# Mutational analysis of a minibinder against a RidA family protein

The site on this target, a RidA family protein from a Gammaproteobacteria bacterium, poses a problem of mixed chemistry. Its helices and adjoining loops place nonpolar side chains among threonines, a histidine and charged groups, so a binder must cover the greasy surface without leaving polar groups buried and unpaired. All structures and binding effects described here are computed predictions, not measurements.

Target sequence: MRPLLLLILTWLLTSPALADQHVQHIVSEQAAALRLPFSDGVQVGNIIFMSGTLGVTPADFKLVSGGITTETHQIFANMKALLASQNASLSDIFKCTVMMRDIAEWPKFNEIYVTYFPGDKPARSAFGANGLALGAAVEMECWATAGSD

Starting binder sequence: GKLTIKEDDEDGVRIAFIEDDDGDEMFVLDVDNLIVFKEKDDDKLHVILADGTLLTFDTEGWEFDDDFLEKVVDLLEENGIDIPEKIEKYVNR

Computed backbone of the complex, before any changes:
Amino acid sequence: MRPLLLLILTWLLTSPALADQHVQHIVSEQAAALRLPFSDGVQVGNIIFMSGTLGVTPADFKLVSGGITTETHQIFANMKALLASQNASLSDIFKCTVMMRDIAEWPKFNEIYVTYFPGDKPARSAFGANGLALGAAVEMECWATAGSD
Amino acid sequence: GKLTIKEDDEDGVRIAFIEDDDGDEMFVLDVDNLIVFKEKDDDKLHVILADGTLLTFDTEGWEFDDDFLEKVVDLLEENGIDIPEKIEKYVNR
């Protein structure tokens, strides 16, 4: 009887640790080279939390010209690349927050936005802000699942 | 706004022509690591490459007609931009 109790206690003490919900930081080579003070995204469990994304070219972190139209397409390209590096796609996005320098540009933003979500749409908040980094017209923060094929 | 989308879920190809109530139109091609976009009244076609590089091409006189996708593909090929084979079924060559 005591040998079995020692085996049970030893088994409990040597059992695999409970899986930790690690924060996995996603940092592109470009973000690391520029020493940006944030990750491109983080993963906790099966959820990817992407940083607010600007319409910048990744190599030099320069805002593209052309205002909200060009910036919005560039944002989606940048999010698509980040998600692809994590074996995910735009269809795995379930929540976005959209920050606009000028809320009057909402209709033009929406025309572009819907082309990237032709089926089910993510949950969304959108609002005007008193300026964005780099003088951007738009910034988007989206969250996605990591479990898509 | 009115949205017309031509899509193939099996291949992950998304081609969209969007028309709003004022008749303004926009083209988007979203496939693999390539995004191409153009507004109808803009004489520029924009291409975002896999590395996020934005290229802009002059398309003066282009219309959203039956030859438009072929012109896009020809332009990309002329500039050494790889085009996923899966978009060929949308191009009448």

The 93-residue binder meets the site mainly with its β-strands. Every mutation is in the binder, and each trial is compared with the working design, the best one so far.

Trial 1. Once glycine 52 is changed to alanine and isoleucine 83 to valine, the predicted interaction is preserved. Ala52, on strand 6, keeps the backbone hydrogen bond to target Gln74 and adds contact with target Pro58 and Asn78, evidently to little effect. Loop position 83 has no steady target contact in either form. Neither mutation is kept.

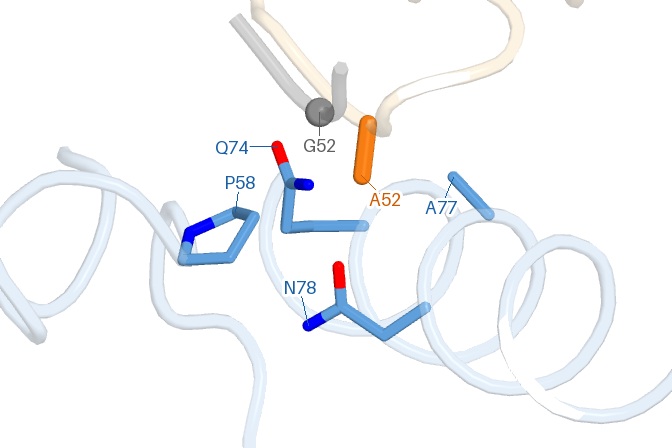
Glycine 52 to alanine near target Pro58, Gln74 and Asn78, with the old side chain gray, the new orange and target residues blue. Each close-up shows one of several predicted models, with close polar atoms joined by dashes; the text follows the consensus of the predictions, so the two can differ.

Trial 2. Predicted binding after isoleucine 5 to phenylalanine, glutamate 39 to tyrosine and isoleucine 48 to asparagine is greatly reduced, and no reliable pose emerges. In the working design, Ile5 touches target Pro118, Glu39 hydrogen-bonds to target Thr69 and pairs with target Lys108, and Ile48 lies against target His73, Gln74 and Ala77. Lost charge pairing or a polar amide at a packed position could each contribute. All are discarded.

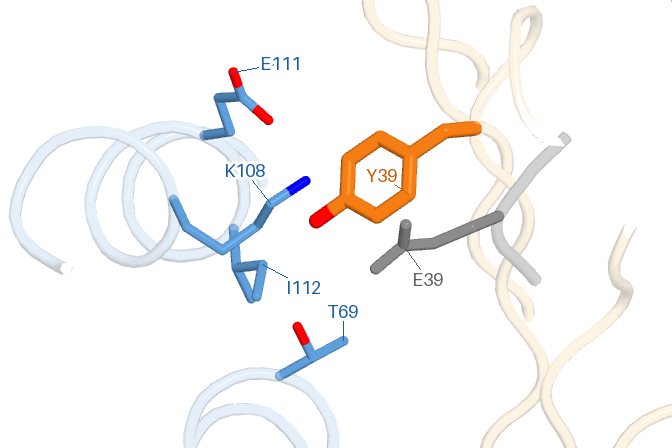
Glutamate 39 to tyrosine near target Thr69 and Lys108.

Trial 3. The complex bearing valine 28 to methionine and isoleucine 48 to alanine is likely far looser, and its geometry is uncertain. Val28, on strand 3, ordinarily sits against target His73 and Thr115. Methionine may crowd that spot, while alanine may leave a gap where Ile48 meets the helix. The working design stands.

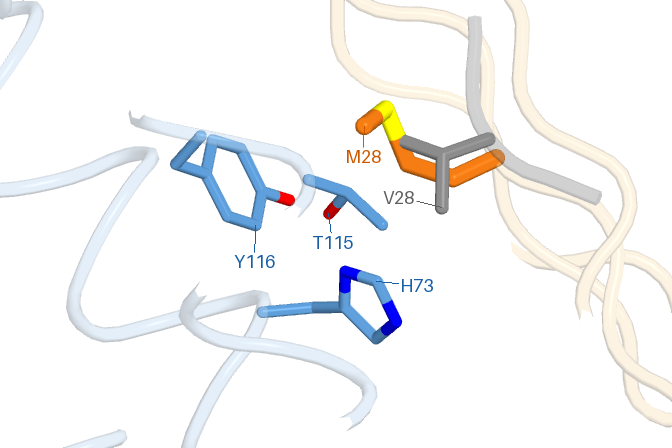
Valine 28 to methionine near target His73, Thr115 and Tyr116.

Trial 4. Once aspartate 32 becomes asparagine and phenylalanine 37 becomes valine, the modelled interaction is severely undermined, leaving no trustworthy pose. Loop residue Asp32 has a backbone hydrogen bond to target Lys80, which asparagine could in principle retain. The likelier cost is removal of the strand 4 ring that covers target Thr70 and His73. Both mutations are dropped.

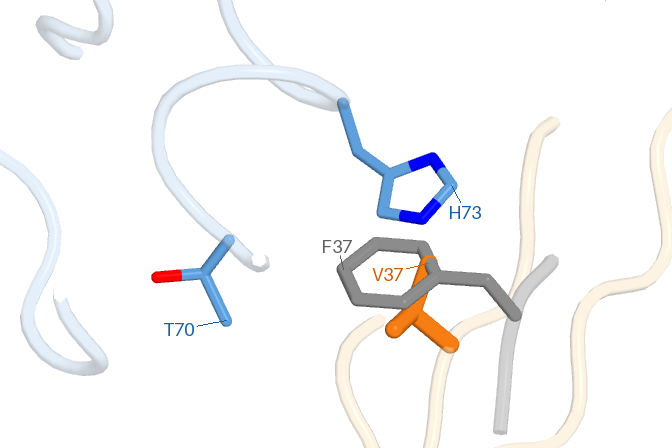
Phenylalanine 37 to valine near target Thr70 and His73.

Trial 5. Computed binding after phenylalanine 37 to tyrosine and glutamate 39 to leucine is essentially unchanged. Tyr37 maintains the ring's contacts with target Thr70 and His73. Leu39 forfeits the hydrogen bond and salt bridge and only grazes target Thr69, while binder Ile35 gains contact with target Lys80. The polar bonds of Glu39 thus seem dispensable in this setting. The pair is not adopted.

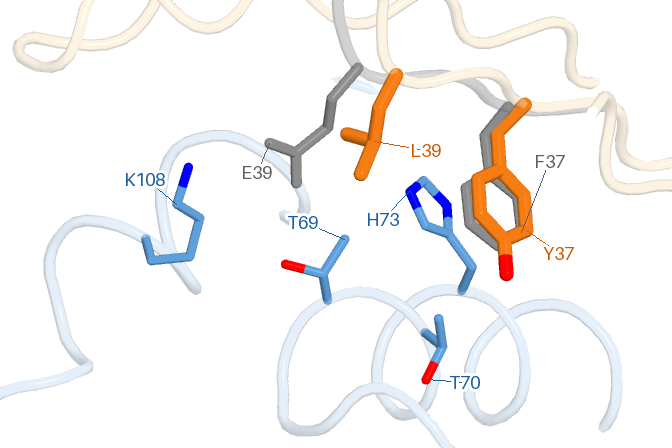
Phenylalanine 37 to tyrosine and glutamate 39 to leucine near target Thr69, Thr70, His73 and Lys108.

Trial 6. The complex with valine 31 to threonine and phenylalanine 37 to arginine is likely much looser, and cannot be placed with confidence. Val31 only skims target Lys80, so suspicion falls on position 37, where a flexible, charged chain replaces the flat ring against target Thr70 and His73. Neither is retained.

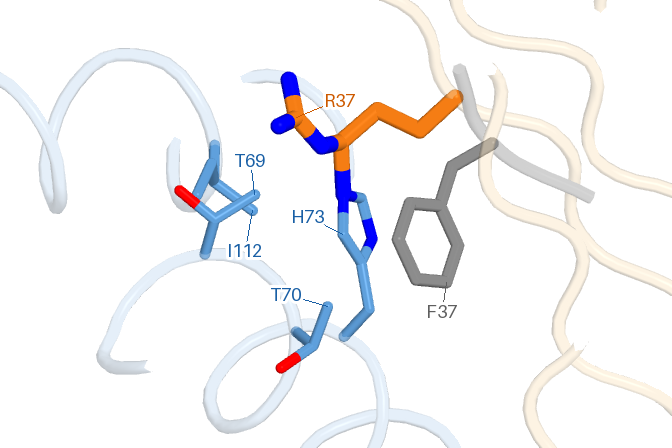
Phenylalanine 37 to arginine near target Thr70 and His73.

Trial 7. With aspartate 30 to isoleucine, leucine 34 to alanine and isoleucine 35 to valine, the predicted interaction is sharply weakened and the pose unresolved. Isoleucine cannot reproduce the salt bridge from Asp30 to target Lys80, and valine offers less surface than Ile35 to target Ala77 and Tyr116. Leu34 has little target contact but may support the binder's fold. The set is rejected.

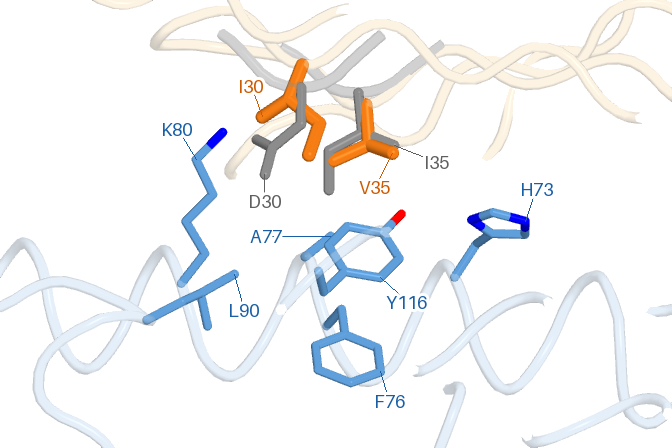
Aspartate 30 to isoleucine and isoleucine 35 to valine, laid onto the earlier pose, near target Ala77, Lys80 and Tyr116.

Trial 8. Expected binding after isoleucine 18 to leucine, glutamate 39 to phenylalanine and leucine 54 to phenylalanine is much reduced, with no dependable pose. Ile18 normally rests on target Thr115, Glu39 on target Thr69 and Leu54 on target Val64. Two added rings and altered branching may spoil the fit, although the cause cannot be localized. None is carried forward.

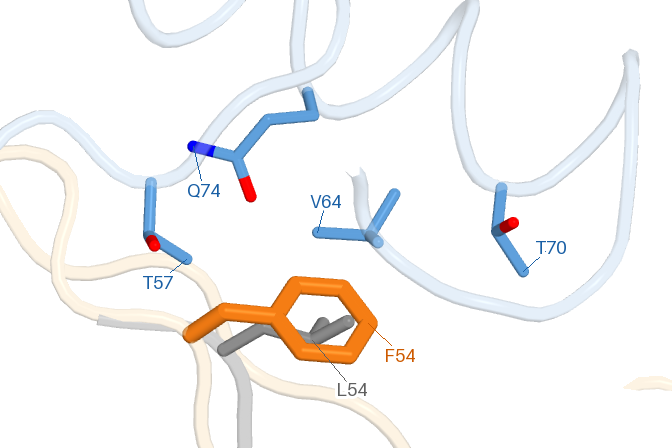
Leucine 54 to phenylalanine near target Thr57, Val64 and Gln74.

Trial 9. The complex bearing glutamate 7 to arginine, arginine 14 to histidine and histidine 46 to tyrosine is likely tighter. Positions 7 and 14 both stay against target Pro118, and binder Asp9 joins them. Arg7, on strand 1, adds a hydrogen bond to the backbone of target Val114, despite approaching the like charge of target Lys121. Tyr46, on strand 5, reaches target Thr70, where histidine had no steady contact. Broader coverage plausibly explains the gain, and all three enter the working design.

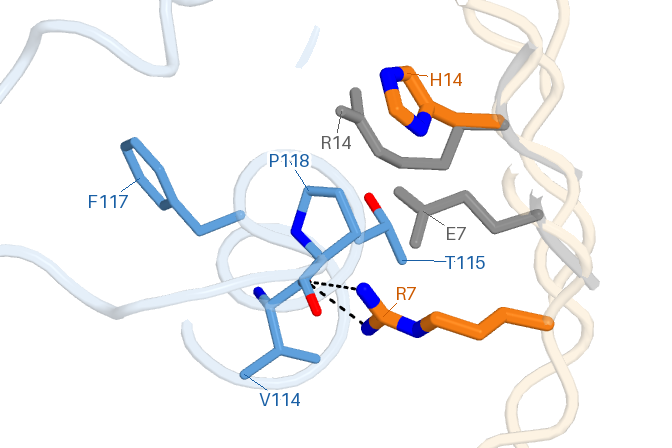
Glutamate 7 to arginine and arginine 14 to histidine near target Val114 and Pro118, with the old binder laid onto the new pose.

Trial 10. Once arginine 7 becomes tyrosine, alanine 16 phenylalanine and lysine 38 phenylalanine, the modelled interaction holds at about the same level. Tyr7 loses the arginine's contacts, and binder Asp9 leaves target Pro118. Phe16, on strand 2, keeps target Thr115 and extends to Pro118, perhaps compensating. Position 38 remains out of steady contact. The working design is unchanged.

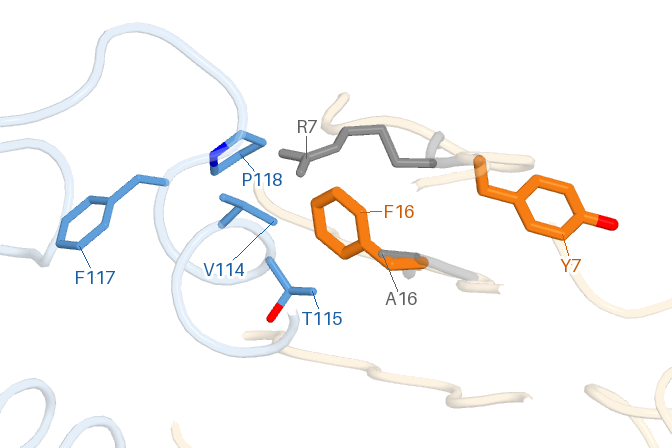
Arginine 7 to tyrosine and alanine 16 to phenylalanine near target Val114, Thr115 and Pro118.

Trial 11. Predicted binding after aspartate 21 to glutamate and isoleucine 87 to valine is improved. Neither position, one in a loop and one in helix 2, steadily touches the target before or after. Binder Arg7 is no longer close to target Lys121, which might ease repulsion, but the contacts offer no clear explanation. Both mutations are kept.

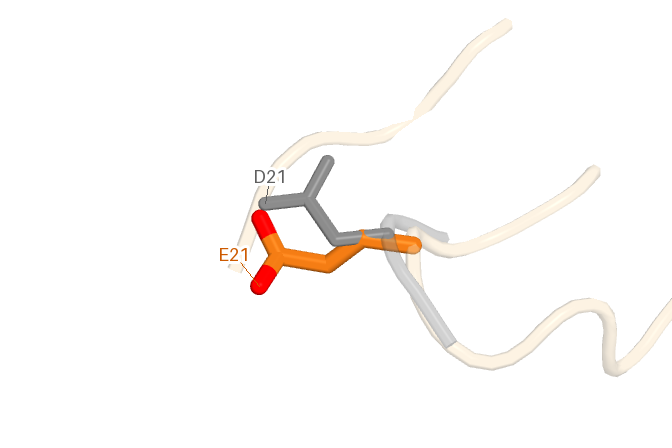
Aspartate 21 to glutamate, with no target residue close enough to draw.

Trial 12. The complex carrying histidine 14 to phenylalanine, glutamate 39 to arginine and tyrosine 46 to methionine is likely far looser, with no credible pose. Arginine puts a positive charge where Glu39 pairs with target Lys108, which could repel it as the neutral leucine would not. Replacing His14 on target Pro118 and Tyr46 on target Thr70 may also matter. All three are discarded.

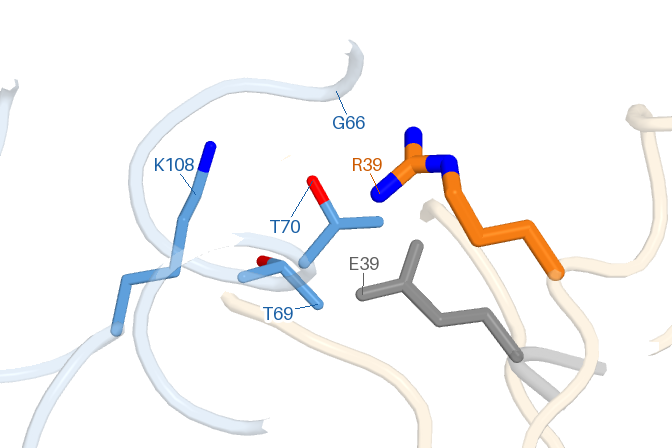
Glutamate 39 to arginine near target Thr69 and Lys108.

Trial 13. Once methionine 26 is changed to threonine and leucine 34 to phenylalanine, the computed interaction is strongly undermined. Met26, on strand 3, lies against target Ile112, whereas the shorter Thr26 merely brushes target His73, Lys108 and Glu111. Position 34 stays marginal to target Lys80. Binder Val28 loses target His73, Asp30 its packing on target Lys80, and Glu39 its hydrogen bond to target Thr69. A new bond from binder Arg7 to the backbone of target Pro118 apparently cannot offset this loosening. Neither mutation is kept.

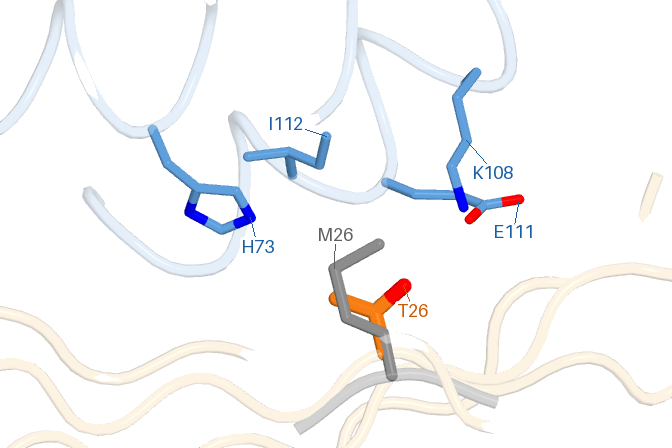
Methionine 26 to threonine near target His73, Lys108, Glu111 and Ile112.

Trial 14. Modelled binding after aspartate 30 to proline, isoleucine 35 to phenylalanine and phenylalanine 37 to methionine is greatly reduced, and the pose is indeterminate. Proline removes the salt bridge to target Lys80 and may distort strand 3. Phe35 may be too bulky against target Ala77, Lys80 and Tyr116, and Met37 lacks a ring for target His73. The working design stands.

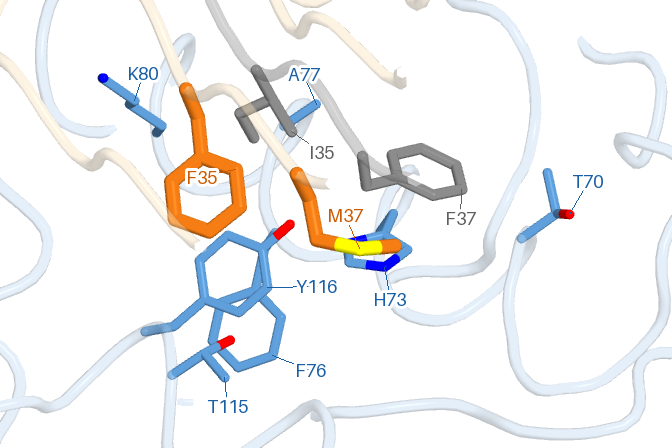
Isoleucine 35 to phenylalanine and phenylalanine 37 to methionine near target Thr70, His73, Ala77 and Tyr116.

Trial 15. The complex with histidine 14 to methionine and phenylalanine 37 to serine is likely much looser. Met14 still touches target Pro118, but Ser37 gives up target Thr70 and His73 for a hydrogen bond to target Thr115, and the binder shifts. Its Ala16 and Ile18 leave target Thr115, its Met26 trades target Ile112 for Glu111, and its Asp24 nears that same acidic residue. The ring probably helps hold the sheet in position. Both mutations are dropped.

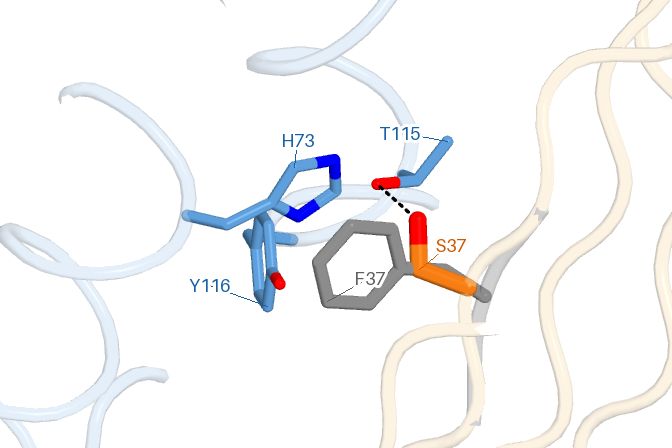
Phenylalanine 37 to serine near target His73, Thr115 and Tyr116, with the old binder laid onto the new pose.

Trial 16. With arginine 7 to phenylalanine, aspartate 9 to asparagine and isoleucine 35 to tryptophan, the predicted interaction is severely weakened, and no pose is convincing. Arg7 and Asp9 both touch target Pro118, but those contacts also disappear in trial 10 without net cost. Tryptophan overfilling the space beside target Ala77, Lys80 and Tyr116 is therefore the more plausible cause. None is adopted.

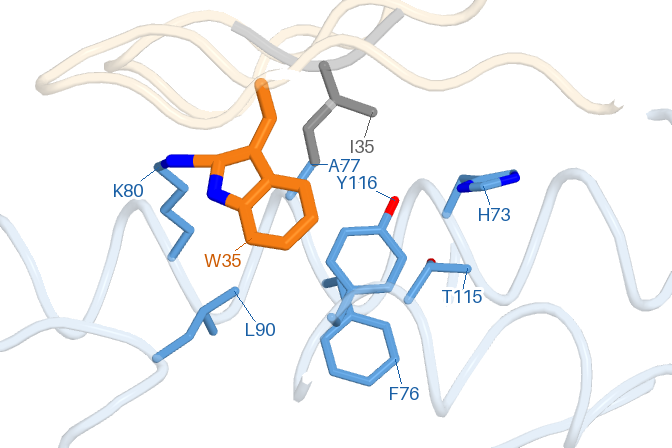
Isoleucine 35 to tryptophan near target Ala77, Lys80 and Tyr116.

The best design is that of trial 11, which adds Glu21 and Val87 to the Arg7, His14 and Tyr46 of trial 9. It is predicted to bind far better than the starting design, with a confidently modelled interface.

Final binder sequence: GKLTIKRDDEDGVHIAFIEDEDGDEMFVLDVDNLIVFKEKDDDKLYVILADGTLLTFDTEGWEFDDDFLEKVVDLLEENGIDIPEKVEKYVNR

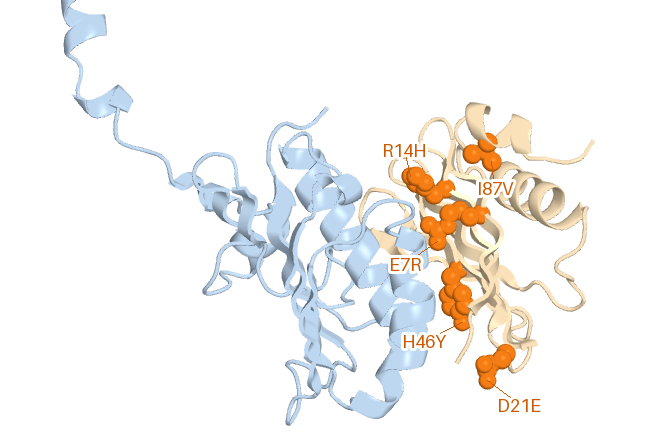
The final complex, with the target pale blue, the binder pale orange and side chains that differ from the start as orange spheres.

Because every trial combines mutations, preferences at single positions are inferences. The predictions favor an aromatic ring, phenylalanine or tyrosine, at binder position 37 against target Thr70 and His73. Around it they favor closely fitted aliphatic side chains: Ile35 and Ile48 by target Ala77, Val28 by target His73 and Thr115, and Met26 on target Ile112. They also favor an acid at position 30 facing target Lys80, while position 39 accepts glutamate or leucine. At the margins, the favored combination places Tyr46 on target Thr70, Arg7 at the backbone of target Val114 and His14 on target Pro118. The predictions argue against losing the ring at 37, resizing Ile35, shortening the side chain at 26 or 48, and putting an aromatic or positively charged residue at 39, beside target Lys108.